The target is a muconolactone isomerase domain-containing protein from a Rhodospirillaceae bacterium. Its site is an exposed strand edge and the helices beside it, approached here by a 75-residue minibinder.

Target sequence: MIYMIEAKIDYNLIDQEALPAILEAEWKISDELHASGRMLGIWRKANAKGVVAIWNMPDHDAVSDQIRAMPLYPYFSEVAVTPLVAHPRFPQYCEPPQDAD

Starting binder: MERKLSPAELAFAFFMASKNGDDEIRENIAKVKRDGNFIYFYFEDGSIRFFNANYVARKYGKEGKEFVEAVLKEL

In silico complex, binder last:
């Protein structure tokens, strides 16, 4: 199932000395999610006030578990998870990529 | 149909209405949970909304504080 993840991060909660290590761990997990086909894309909002990601997960419990496992989780201020269905006119643009490996 | 909303569901509905009405979220709430500083709203359609309680209470002023207080009373 495809989920839109909208996350707001309160960077003021993060110790500046710890931030580089937290981000490195976060990016490593994001790379793994992408490589396994569980993350299809991630964008930073142009207003710099958060990120939008598209995840391919079995159900909302899997999404919730993964969010809680992210290194940035303690610093999220708000998160919205929205299940998506294919657009009825453009289903061919909505298909997740084939399993890579 | 008048499904009885829990106090936490009512608090969420009032908070979202004050931020310009999301009536579908109010009607869909399946479960509310707390995990540390986070309050989770799980919906019947598989969506989730979660909030850092301290952040919401600070950012959204009186409305945010009332929302957090109402939800924490139920949990």
């Amino acid at each position: 199932m495809i989920y839109m993840i909208e996350a707001k991060i309160d960077y003021n909660l993060i110790d500046q000395e710890a931030l580089p290590a937290i981000l490195e761990a976060e990016w490593k997990i994001s790379d793994e999610l992408h490589a396994s086909g569980r993350m299809l894309g991630i964008w930073r909002k142009a207003n710099a006030k958060g990120v939008v990601a598209i995840w391919n997960m079995p159900d909302h419990d899997a999404v919730s578990d993964q969010i809680r496992a992210m290194p940035l989780y303690p610093y999220f201020s708000e998160v919205a998870v929205t299940p998506l269905v294919a657009h009825p006119r453009f289903p061919q643009y909505c298909e997740p990529p084939q399993d890579a490996d | 149909m008048e499904r009885k909303l829990s106090p936490a569901e009512l608090a969420f509905a009032f908070f979202m209405a004050s931020k310009n009405g999301d009536d579908e979220i109010r009607e869909n709430i399946a479960k509310v949970k707390r995990d540390g500083n986070f309050i989770y709203f799980y919906f019947e359609d598989g969506s989730i909304r979660f909030f850092n309680a301290n952040y919401v209470a600070r950012k959204y002023g009186k409305e945010g504080k009332e929302f957090v207080e109402a939800v924490l009373k139920e949990l």

The binder's third strand pairs with the target strand running from S77 to V81, while nearby side chains reach target H60, S64, I67, R68 and Y73. Every structure and binding outcome here is computed rather than measured. Each step makes substitutions in the running best, initially the starting binder, and is compared with it.

## Step 1: S47F/Y55K

Binder S47 grazes target V81, T82 and P83, and binder Y55 rests on target D10, S77 and E78. Does binding go up, go down or stay flat?

Prediction: Down. No reliable bound arrangement emerges. Lysine might suit the acidic neighbours, but losing the ring or adding bulk at 47 may outweigh that.

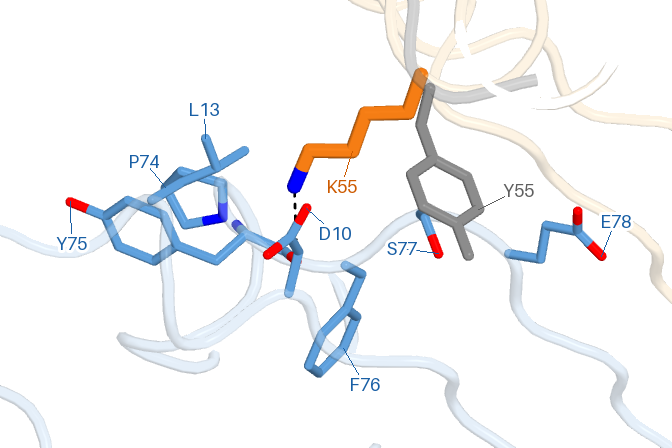
Y55K near target D10, S77 and E78, with the old side chain gray, the new one orange and target residues blue. Here and below, any dashes link polar atoms that lie close in one sampled model; the discussion ignores those that don't recur across predictions.

## Step 2: F38K

Binder F38, on the second strand, lies against target Y73, P74 and F76. Is lysine worth trying?

Prediction: Probably not; binding falls, and the binder's placement becomes uncertain. A charge likely suits this ring-lined patch poorly.

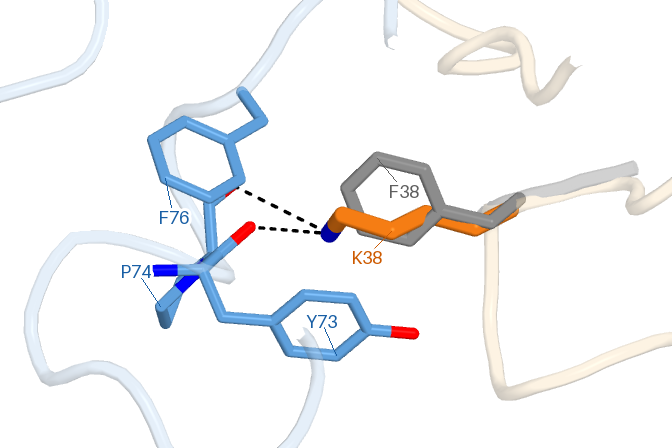
F38K beside target Y73, P74 and F76.

## Step 3: R49S/Y60N

Binder R49 touches target A80 and hydrogen-bonds to the V81 backbone. Binder Y60 packs and hydrogen-bonds with target E78. Does this pair improve affinity?

Prediction: No, affinity drops, with no dependable docking. Either shortened side chain may fail to reach the target strand.

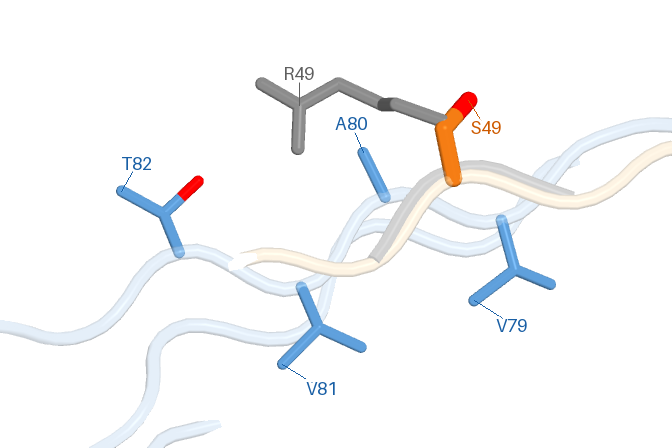
R49S near target A80 and V81.

## Step 4: N52V

Binder N52 ends the third strand, lying against target S77 and pairing with its backbone. Up, down or flat with valine?

Prediction: Sharply down. The complex cannot be placed with confidence. Valine keeps the same backbone groups, so the loss probably reflects asparagine's shape or polarity.

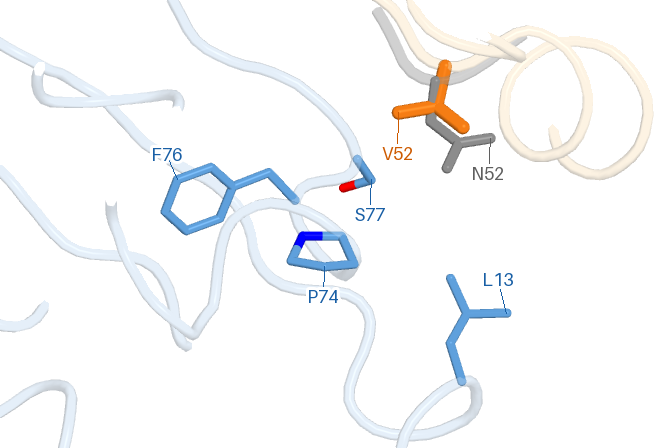
N52V near target P74, F76 and S77.

## Step 5: F38M/Y40I

Binder F38 covers target Y73, P74 and F76. Binder Y40 leans on target R68 and Y73, hydrogen-bonding to the latter. Is replacing both rings worthwhile?

Prediction: Probably, yes; a large gain is expected. M38 retains target Y73 and F76, while I40 only brushes R68 and Y73. Binder D35 now packs against target Y73, and binder N52 hydrogen-bonds to the target backbone at P74 and F76, though binder Y55 leaves target E78. Less bulk may let the binder settle better. Both substitutions enter the running best.

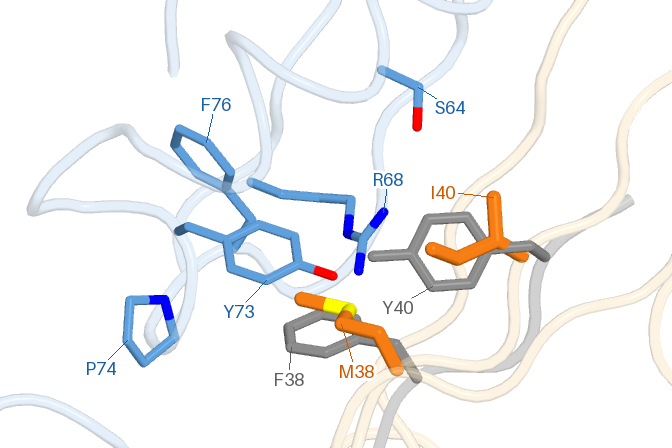
F38M/Y40I near target R68, Y73, P74 and F76.

## Step 6: F43M/F50D

Binder F43 skims target H60. Binder F50, on the pairing strand, nestles among target S64, I67, Y73 and V79. Does affinity improve?

Prediction: No, it drops steeply. M43 makes no lasting contact. D50 keeps the backbone pairing and hydrogen-bonds to target Y73, but loses S64 and I67, and binder D35 also lets go of Y73. Charge in this largely hydrophobic pocket is the likelier cause.

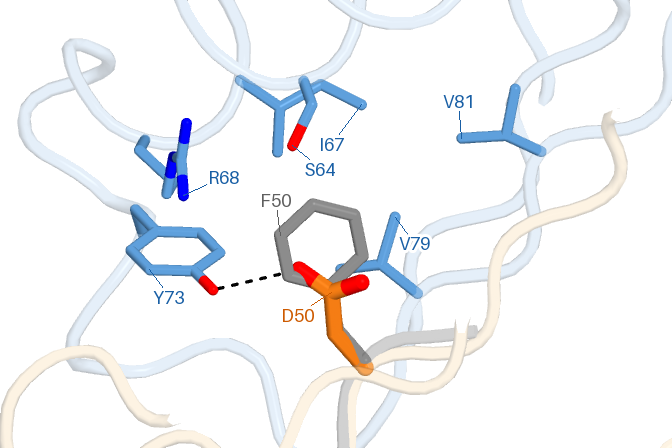
F50D among target S64, I67, Y73 and V79.

## Step 7: R49F/F50W

Binder R49 now forms a salt bridge with target E78 and touches A80, while binder F50 occupies its pocket. Which way does binding move?

Prediction: Far down. F49 keeps target A80 but forfeits the salt bridge. W50 reaches target V81 too, yet binder D35 loses its packing and N52 its bond to target P74. The larger ring may displace the binder, though the lost charge could also matter.

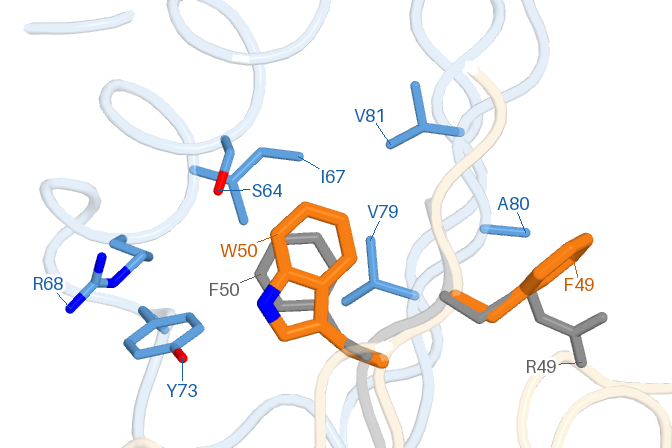
R49F/F50W near target I67, Y73, V79, A80 and V81.

## Step 8: M38F/R58L

Binder M38 touches target Y73 and F76, and binder R58 forms a salt bridge with target D10. Is this pair worth making?

Prediction: Not for binding; little change is expected, so the running best stands. F38 regains target P74, L58 merely grazes target L13, and binder Y55 leaves target D10. Unless these effects cancel, the salt bridge is dispensable and the gain in step 5 owes more to Y40I.

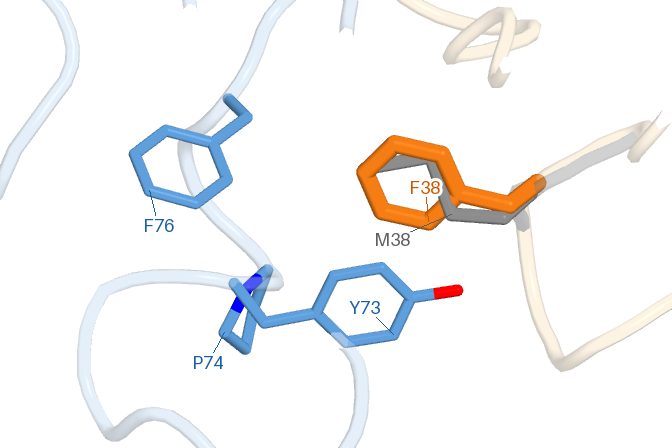
M38F beside target Y73, P74 and F76.

## Step 9: D35E/N54H

Binder D35, on the first strand, packs against target R68 and Y73, making a salt bridge and a hydrogen bond respectively. Binder N54 brushes target L13. Does affinity rise?

Prediction: No, it falls. E35 keeps only the salt bridge, and H54 has no steady partner. The longer acid may fit less snugly.

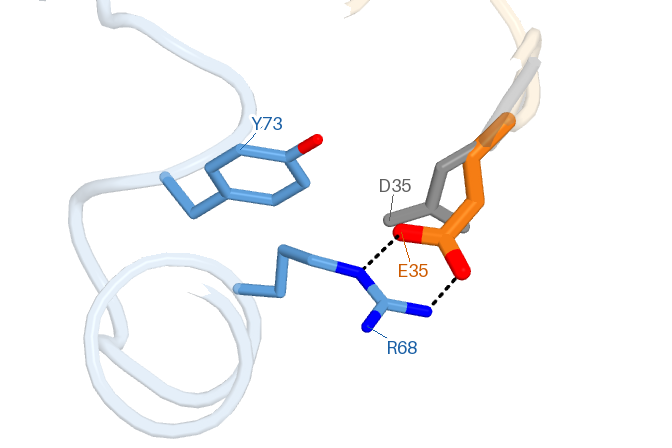
D35E near target R68 and Y73.

## Step 10: Y55L

Binder Y55, on the second helix, rests on target D10 and S77. Up, down or flat with leucine?

Prediction: Down. L55 keeps target S77 but trades D10 for L13. Tyrosine's broad ring and hydroxyl probably suit this partly polar surface better.

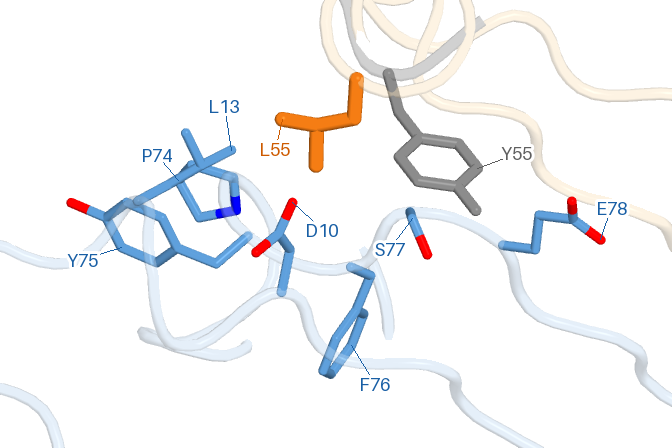
Y55L near target D10, L13 and S77.

## Step 11: D35E/N52L

Binder D35 engages target R68 and Y73. Binder N52 pairs with target S77 and bonds to the P74 and F76 backbone. Are these substitutions worthwhile?

Prediction: Probably not; binding weakens. E35 keeps its polar links but loses its packing. L52 holds target S77 but, lacking an amide, cannot bond to P74 or F76. Both losses may contribute.

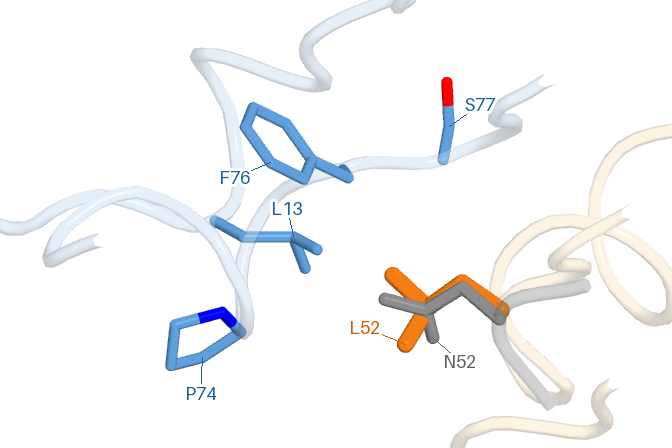
N52L near target P74, F76 and S77.

## Step 12: K31E

Binder K31, on the first strand, has no steady contact with the target. Does reversing its charge improve affinity?

Prediction: Yes, affinity improves, and K31E joins the running best. E31 makes no steady contact either. Binder K33 no longer sits close to the like-charged target R68, while binder G46 loses its backbone bond to target H60. Reduced repulsion is a possible, indirect explanation.

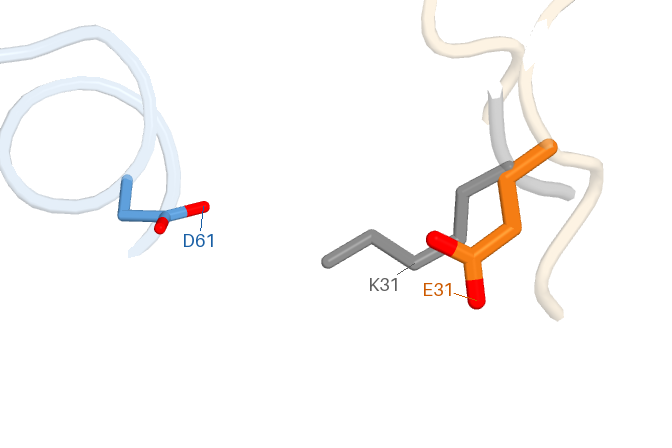
K31E with target D61.

## Step 13: Y42S

Binder Y42, on the second strand, lies on target H60 and S64 and hydrogen-bonds to S64. Where does binding go with serine?

Prediction: It stays about flat, and the running best is unchanged. S42 loses these contacts, and binder K33 again approaches target R68. The tyrosine apparently contributes little overall.

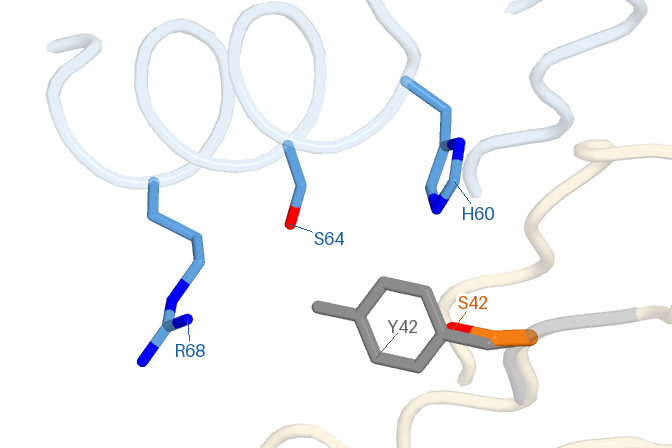
Y42S near target H60, S64 and R68.

## Step 14: N20L/M38F

Binder N20, on the first helix, just reaches target E78, and binder M38 touches target Y73 and F76. Is this pair worth adopting?

Prediction: Not for binding, which is essentially unchanged. L20 still only grazes target E78, and F38 adds P74. As in step 8, either hydrophobic residue seems acceptable at 38.

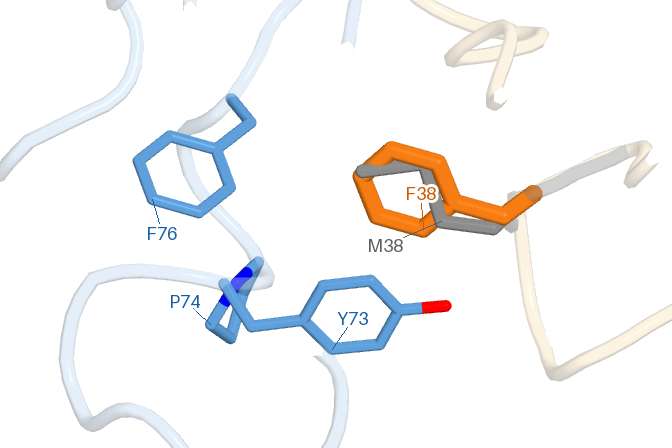
M38F against target Y73, P74 and F76.

## Step 15: I48Y

Binder I48 packs against target H60 and V81 and pairs with the V81 backbone. Does tyrosine raise affinity?

Prediction: No, affinity drops sharply. Y48 keeps these contacts and adds a bond to the target H60 backbone, but binder Y42 loses target H60 and S64. Since removing Y42 costs little, crowding by the new ring is the likelier problem.

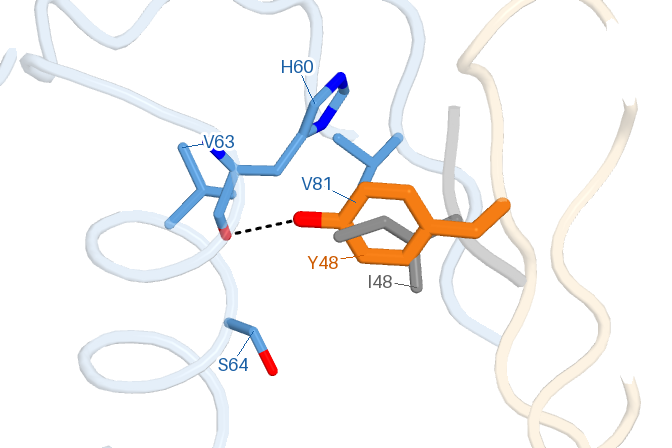
I48Y near target H60, S64 and V81.

## Step 16: I40L/F50I

Binder I40 skims target R68 and Y73, while binder F50 contacts target S64, I67, R68, Y73 and V79. Up, down or flat?

Prediction: Down. L40 packs against target R68, but I50 retains only Y73 and V79. Isoleucine probably underfills the pocket, although its effect is not isolated.

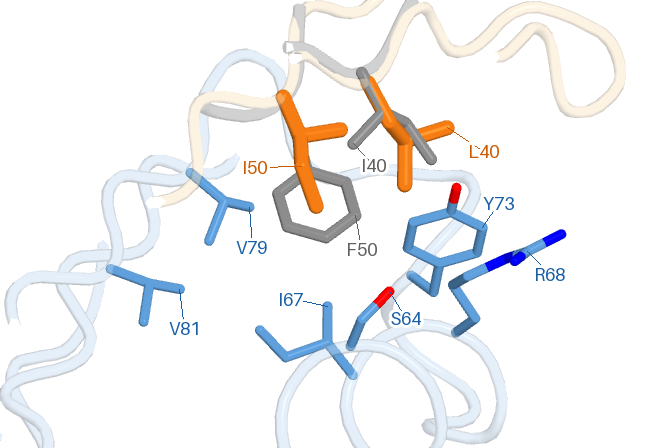
I40L/F50I near target S64, I67, R68, Y73 and V79.

## Step 17: M1S/F67V

Neither binder M1, at the chain's start, nor binder F67, in the third helix, steadily touches the target. Is changing them worthwhile?

Prediction: Probably, yes; binding improves, and both substitutions enter the running best. Neither new residue makes steady contact, so the interface does not explain the gain.

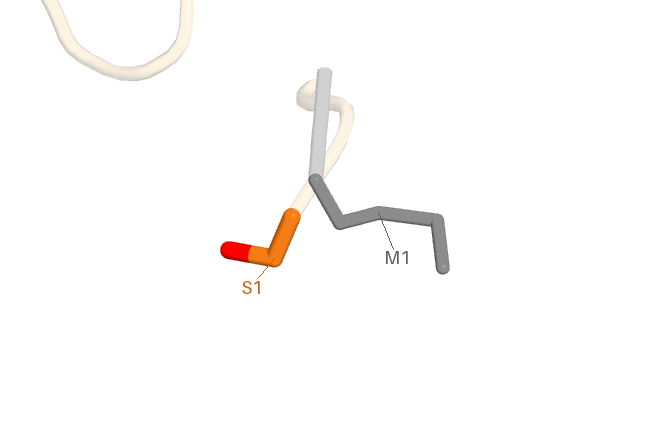
M1S, with no target residue close enough to draw.

## Step 18: M16H/F50L

Binder M16, on the first helix, grazes target E78, and binder F50 spans the pocket from target S64 to V79. Does affinity improve?

Prediction: No, it drops. H16 still barely reaches target E78, while L50 loses S64, I67 and R68. As with isoleucine, the smaller side chain probably leaves the helix side of the pocket unfilled.

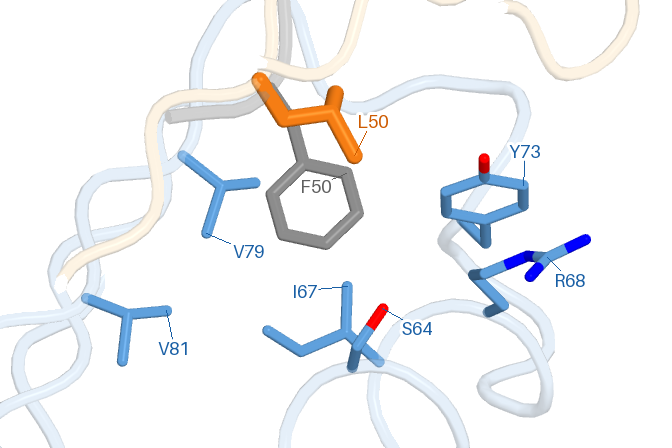
F50L among target S64, I67, R68, Y73 and V79.

## What the predictions favor

The overall best comes from step 17 and carries M1S/K31E/F38M/Y40I/F67V. It is predicted to bind far better than the start, with a confidently modelled interface.

Final binder: SERKLSPAELAFAFFMASKNGDDEIRENIAEVKRDGNMIIFYFEDGSIRFFNANYVARKYGKEGKEVVEAVLKEL

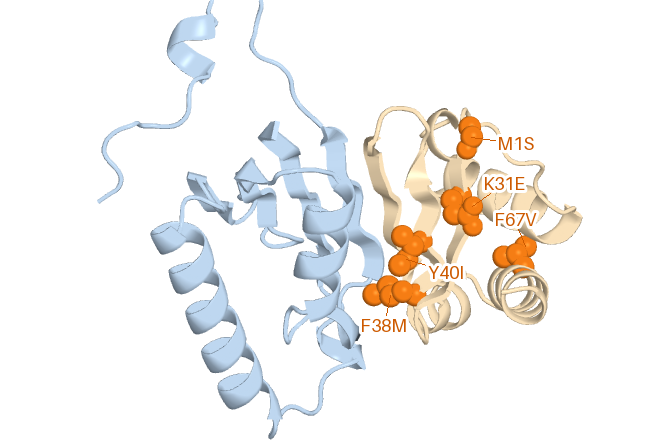
The final complex, with the target pale blue, the binder pale orange and side chains that differ from the start as orange spheres.

The predictions favor a binder strand that pairs with target S77, V79 and V81. Along it, they favor compact isoleucine at binder 48, phenylalanine at 50 to fill the pocket by target I67 and Y73, and asparagine at 52 to bond with the target backbone at P74 and F76. Every variant replacing F50 fares worse, though each carries another substitution.

Around that strand, they favor a short acid at binder 35 facing target R68 and Y73, methionine or phenylalanine at 38, probably isoleucine rather than tyrosine at 40, and tyrosine at 55. Glutamate at 31 helps without steady contact, while Y42 and R58 seem more negotiable.

They argue against charge at binder 38 or 50, larger rings at 48 or 50, and hydrophobic replacements at 52. An added contact is no guarantee of better predicted binding when the side chain making it disturbs its neighbours.